Side-chain changes in a nanobody directed at a BLUF domain-containing protein

The target was a BLUF domain-containing protein from Gammaproteobacteria: MPLRAVAYASEATSGLSMDHVDDLARAAARFNFEAGVTGVLLYDGLRFLQYIEGPEDSINVVYSRILSARSHCEVIELGRGRVSGRFFPYWSMRLLWVDDSEIRSVARSNWDGLSRGGALRQLSLVVAPHLG

The starting nanobody, numbered sequentially rather than by an antibody scheme, was: QVQLVESGGGLVQAGGSLRLSCAASGIAVSLFAMAWYRQDPGKQRALVARISKSGSITYDDSVKGRFTISRDNAKNTVHLQMNSLKPEDTAVYYCNALLVRKRLEYWGQGTQVTVSS

This is the structural model for those sequences.
Amino acid sequence: MPLRAVAYASEATSGLSMDHVDDLARAAARFNFEAGVTGVLLYDGLRFLQYIEGPEDSINVVYSRILSARSHCEVIELGRGRVSGRFFPYWSMRLLWVDDSEIRSVARSNWDGLSRGGALRQLSLVVAPHLG
Amino acid sequence: QVQLVESGGGLVQAGGSLRLSCAASGIAVSLFAMAWYRQDPGKQRALVARISKSGSITYDDSVKGRFTISRDNAKNTVHLQMNSLKPEDTAVYYCNALLVRKRLEYWGQGTQVTVSS
Repeated sequence: MPLRAVAYASEATSGLSMDHVDDLARAAARFNFEAGVTGVLLYDGLRFLQYIEGPEDSINVVYSRILSARSHCEVIELGRGRVSGRFFPYWSMRLLWVDDSEIRSVARSNWDGLSRGGALRQLSLVVAPHLG
Repeated sequence: QVQLVESGGGLVQAGGSLRLSCAASGIAVSLFAMAWYRQDPGKQRALVARISKSGSITYDDSVKGRFTISRDNAKNTVHLQMNSLKPEDTAVYYCNALLVRKRLEYWGQGTQVTVSS
């Protein structure tokens, strides 16, 4: 079964606390687990960047939920498409606390073609310290 | 002990200018994302301007072109130059320091800005 993936960047809603972001990530992880979706969520104190992967119907449902969330605005889709395998099978949703330079480098990478672009390699470099 | 101390607030006529300063001790402003927030009575604090650790700057749409955030690493200070002030800019302004990677966040005690018509 082919897998689909989506990545986006967005601005966090003003007034979100770090504890609230933890709660959002935990709720997303529970929902994504049941949907068979894996991924990572980067947060730098102002912006989110998220990558999700899974079955097409599940990705459509999860992404629709993301687009309607009140926790962020100014959502910019970085890329979407087919992937040959999961890049982050370890987590239903892993929240990573990052520097703004890390989000910026990932967001500015080439997301065309997802699995062939440099963007997933750059994202993997940010994630690698957390694999452990 | 970390302290952020704001200064430069006050009363000013509409169309005027103010320069807010935030003096930091116990941290180096170069290692943090530094920001100015405002708070209206009964509301949550809202971001006005942020300068990231790397120097990237973000402004709330309502202040773009009128306000400028800057950081002076040598003096360990952050500033908000507020030009073309409007009565709507009246609020308590807070300095904020955030190092998200380490989950560290500090706030100043705030400085009142009042813009009269």

All structures and effects on binding reported here came from computation, not experiment.

The S52Y/V100I variant was predicted to bind far less avidly than its parent, the starting design. In CDR2, Y52 gave up the serine's hydrogen bond to target D100, while gaining contact with target L46 and a hydrogen bond to target R47. In CDR3, I100 kept the valine's contacts with target Y43, D44 and W97 and also reached M18 and G45. The added contacts left so large a loss unexplained.

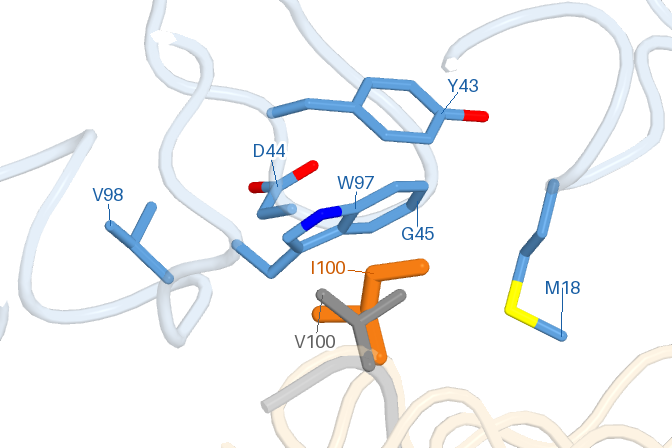
V100I beside target M18, Y43, D44 and W97, with the old side chain in gray, the new one in orange and target residues in blue. Dashes in these pictures mark polar contacts in a single prediction; the text goes by what most predictions agree on, which may be fewer bonds.

After S52Y/R101K, the predicted affinity was lower than the parent's. Binder Y52 again lacked the hydrogen bond to target D100, and binder S54 lost its bond to target R104. In CDR3, R101 had formed salt bridges with target D99 and E102, whereas the lysine paired with E102 and merely rested against D99. Any of these polar losses could have contributed.

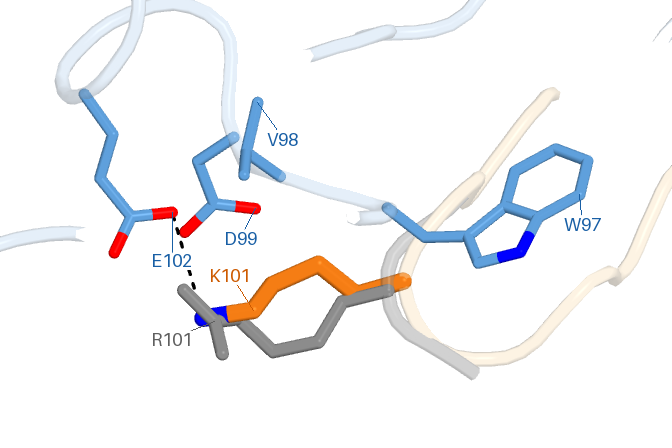
R101K beside target W97, V98, D99 and E102.

When S52Y was modeled alone, the complex was destabilized. The ring lay against target L46 and D100 without replacing the serine's hydrogen bond, while binder T58 and L98 lost their packing against target L46 and M18, respectively. In this background, the bulky tyrosine apparently cost more than it supplied.

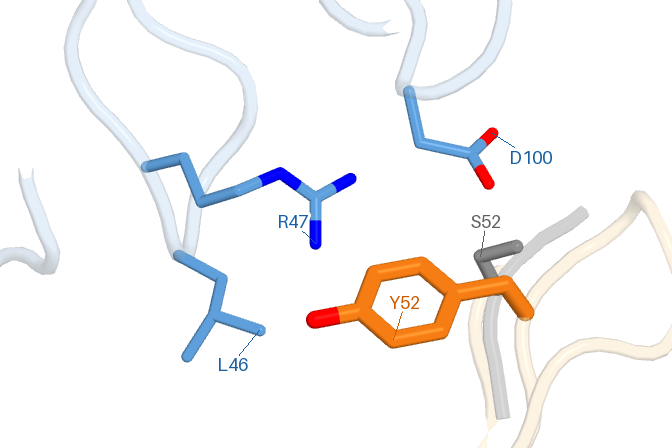
S52Y beside target L46, R47 and D100.

With R101S introduced, the computed verdict for binding was impairment. The serine only grazed target W97 and D99, the salt bridges to D99 and E102 disappeared, and binder S52 no longer packed against target D100. This acidic patch seemed to call for a long, positively charged side chain.

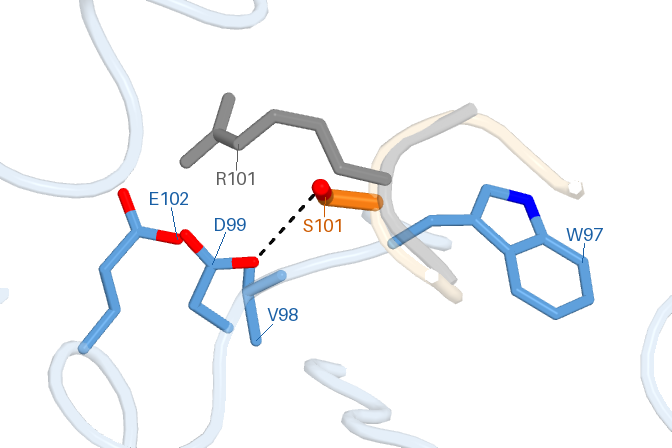
R101S beside target W97, V98, D99 and E102.

The S54V/S56A/R103P changes severely compromised predicted affinity. The variant could not be placed reliably on the target, so only the parent's contacts offered clues. Valine could not reproduce the hydrogen bonds from binder S54 to target D100 and R104, residues that binder S56 had only brushed. Proline would restrict the CDR3 backbone and remove an arginine that lay against target M18 and W97 and paired with D22. No single change could be blamed.

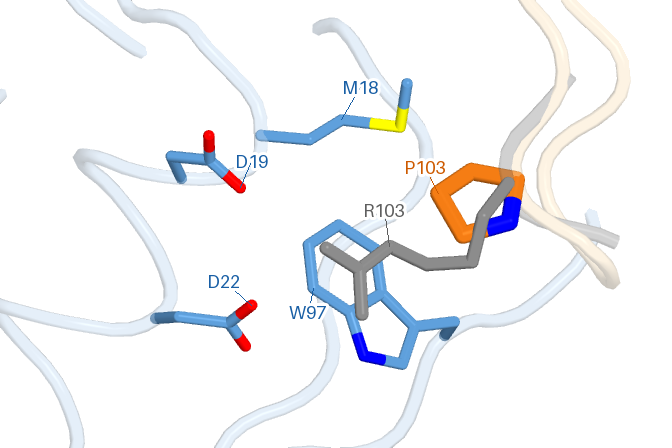
R103P, with the variant laid onto the parent's pose, beside target M18, D19, D22 and W97.

Carrying L98V/R101D, the binder was expected to bind far worse than the parent. Its position on the target was again uncertain. Aspartate would put a negative charge next to target D99 and E102, plausibly turning attraction into repulsion, and valine might fall short of target M18 and G45, which the leucine had covered.

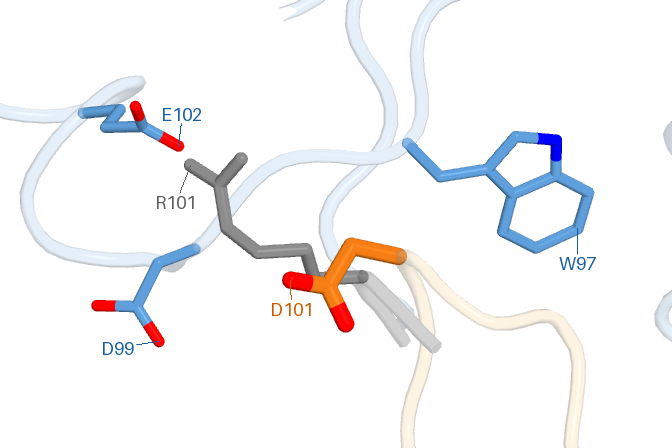
R101D beside target W97, D99 and E102.

The S52N/E105D variant was predicted to bind less avidly than the parent. Binder N52 preserved the hydrogen bond and packing with target D100, and binder D105, like the glutamate, scarcely reached target M18. Binder R50 and S56 gained hydrogen bonds to the target's G45 backbone and D100, respectively, while binder S54 lost its bond to target R104. This mixed exchange did not clearly explain the decline.

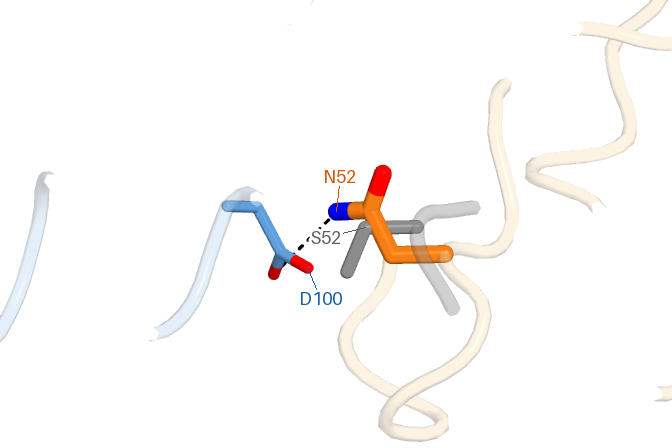
S52N beside target D100.

After I57L/R101K/E105D, the predicted affinity was about the same, and the starting design remained the parent. Binder K101 kept the salt bridges to target D99 and E102 and also packed against V98 and D99, suggesting that lysine could stand in for arginine. Binder D105 settled against target M18, and neither isoleucine nor leucine at binder position 57 made lasting contact.

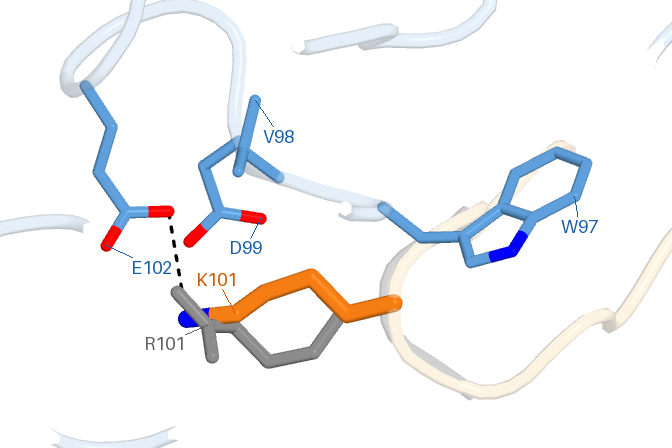
R101K with target W97, V98, D99 and E102.

When R50N/S52Y/R101K was modeled, the complex was stabilized, and this variant became the parent. Binder R50 had only skimmed target G45 and L46, but N50 packed against L46, as did the binder's framework residue L47. Binder Y52 now hydrogen-bonded to target D44 and lay against D44, L46 and D100, while binder K101 paired with target D99 and E102. The bond from binder S54 to target R104 was lost, along with the packing of binder T58 against target L46. Only R50N separated this variant from the unfavorable S52Y/R101K, so it made the difference in this background, perhaps by leaving the tyrosine room to reach target D44.

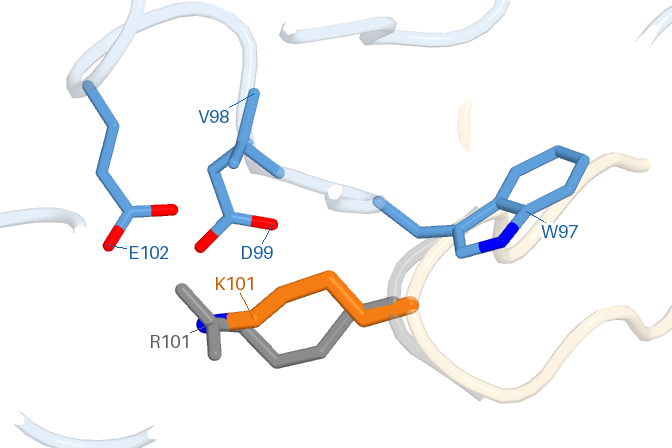
R101K and the target residues W97, V98, D99 and E102.

With S54E introduced into the new parent, the computed verdict was severe impairment. No dependable binding geometry emerged. The serine had hydrogen-bonded to target D100, and a longer, negatively charged side chain would probably both crowd and repel that aspartate.

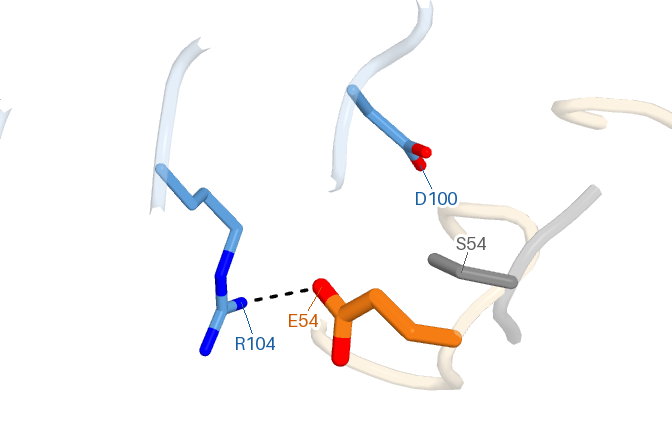
S54E beside target D100 and R104.

The V100I change boosted predicted affinity and was carried forward. Like the valine, the isoleucine sat against target Y43, D44 and W97, although both it and binder L98 ceased to pack against target G45. The extra methyl group may have fitted the aromatic surface more snugly, but the contacts themselves showed no gain. The benefit evidently depended on context, since S52Y/V100I had fared worse than S52Y alone.

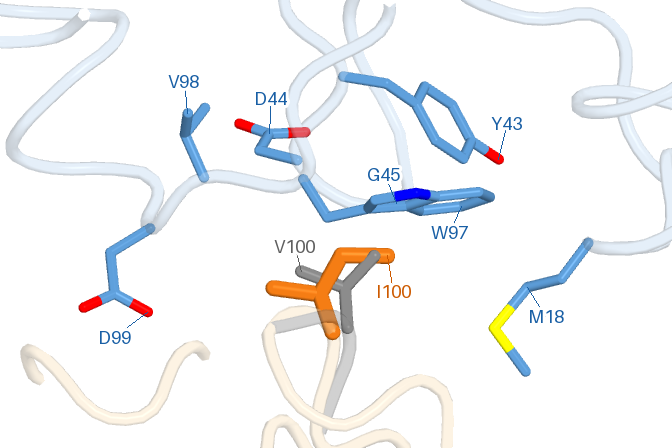
V100I beside target Y43, D44, G45 and W97.

Carrying F32Y/S56N, the binder was expected to bind better than the parent, and both changes were kept. Where binder S56 had only brushed target D100 and R104, the longer asparagine formed a hydrogen bond to D100. Position 32, in CDR1, made no persistent contact before or after. The new bond was the likelier explanation, although the changes were not tested separately.

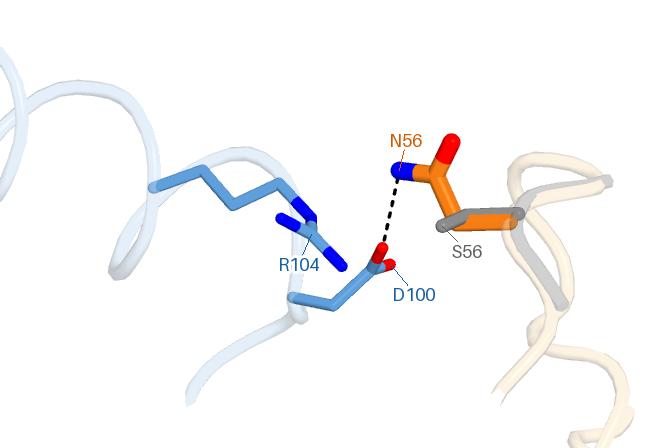
S56N beside target D100 and R104.

The A28P/E105S variant was predicted to bind much as the parent did and was not retained. Binder position 28 had no stable contact with either side chain, and position 105 remained at the fringe of target M18. The glutamate's charge therefore appeared to contribute little.

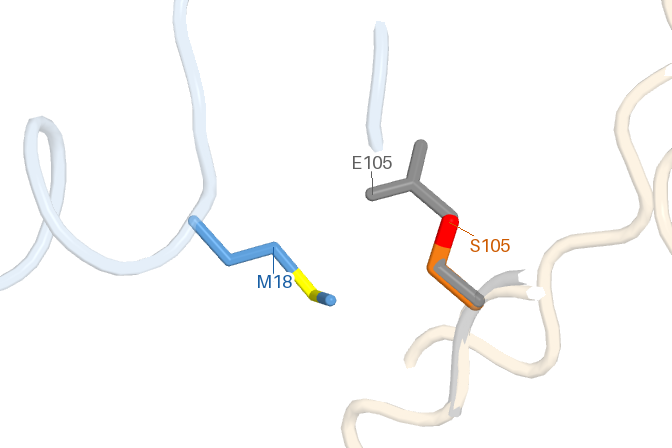
E105S beside target M18.

After T58N/L98Y, the predicted affinity was lower. Binder N58 turned a marginal contact with target L46 into packing and added a hydrogen bond to target R47. Binder Y98, however, lay against target G45 instead of M18. Losing the hydrophobic pairing of leucine with methionine may have outweighed the gains, though either change could have been responsible.

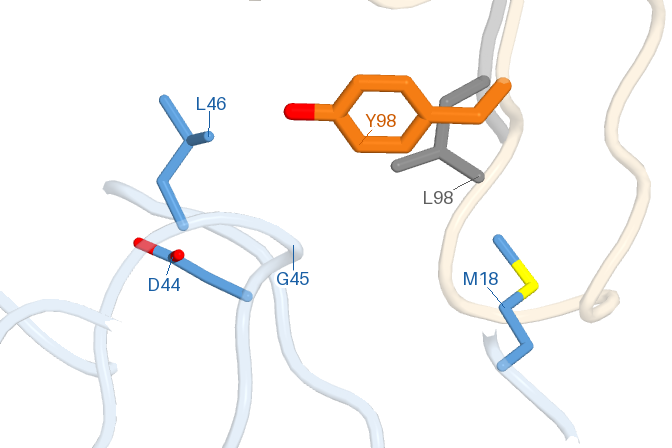
L98Y beside target M18, D44, G45 and L46.

When Y52R/K101N was modeled, the complex was greatly destabilized, and no trustworthy arrangement was found. The changes removed the ring that had engaged target D44, L46 and D100, together with the charge that had paired with target D99 and E102. The result agreed with the other losses of positive charge at binder position 101, but did not isolate that effect.

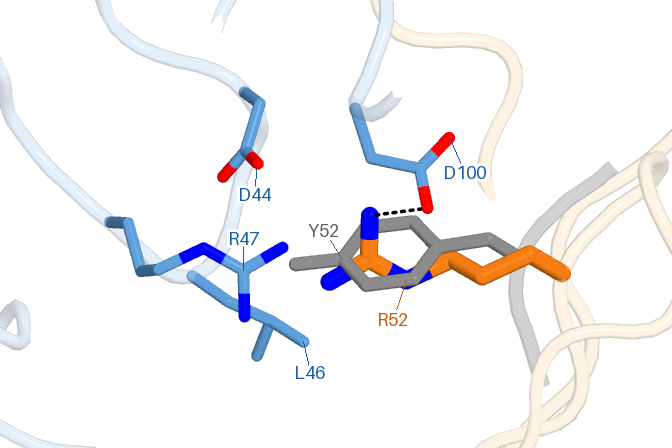
Y52R beside target D44, L46, R47 and D100.

The best design overall carried F32Y/R50N/S52Y/S56N/V100I/R101K and was predicted to bind far better than the starting nanobody, through a confidently modeled interface. Its sequence was: QVQLVESGGGLVQAGGSLRLSCAASGIAVSLYAMAWYRQDPGKQRALVANIYKSGNITYDDSVKGRFTISRDNAKNTVHLQMNSLKPEDTAVYYCNALLIKKRLEYWGQGTQVTVSS

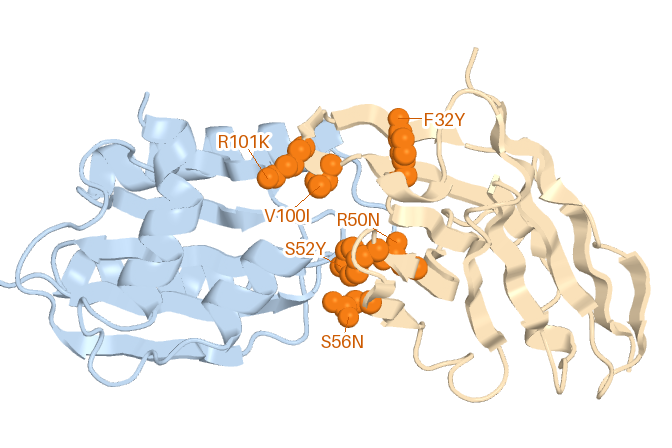
The final complex, with the target in pale blue, the binder in pale orange and the side chains that differ from the start as orange spheres.

Taken together, the predictions favored a binder that met the target's acidic residues with positive charges and hydrogen-bond donors. Binder position 101 suited lysine or arginine opposite target D99 and E102, supported by binder K53 at target D99 and binder R103 at target D22. Target D100 was best served by small, neutral polar side chains, the binder's S54 and N56. Hydrophobic packing came from binder L98 against target M18 and from binder I100 against target Y43 and W97. Tyrosine at binder position 52, spanning target D44, L46 and D100, was favored only alongside N50, and I100 helped only in the background that included this pair. The predictions disfavored acidic side chains facing target D99, D100 or E102, loss of the positive charge at binder position 101, and, less conclusively, replacement of binder L98 or R103.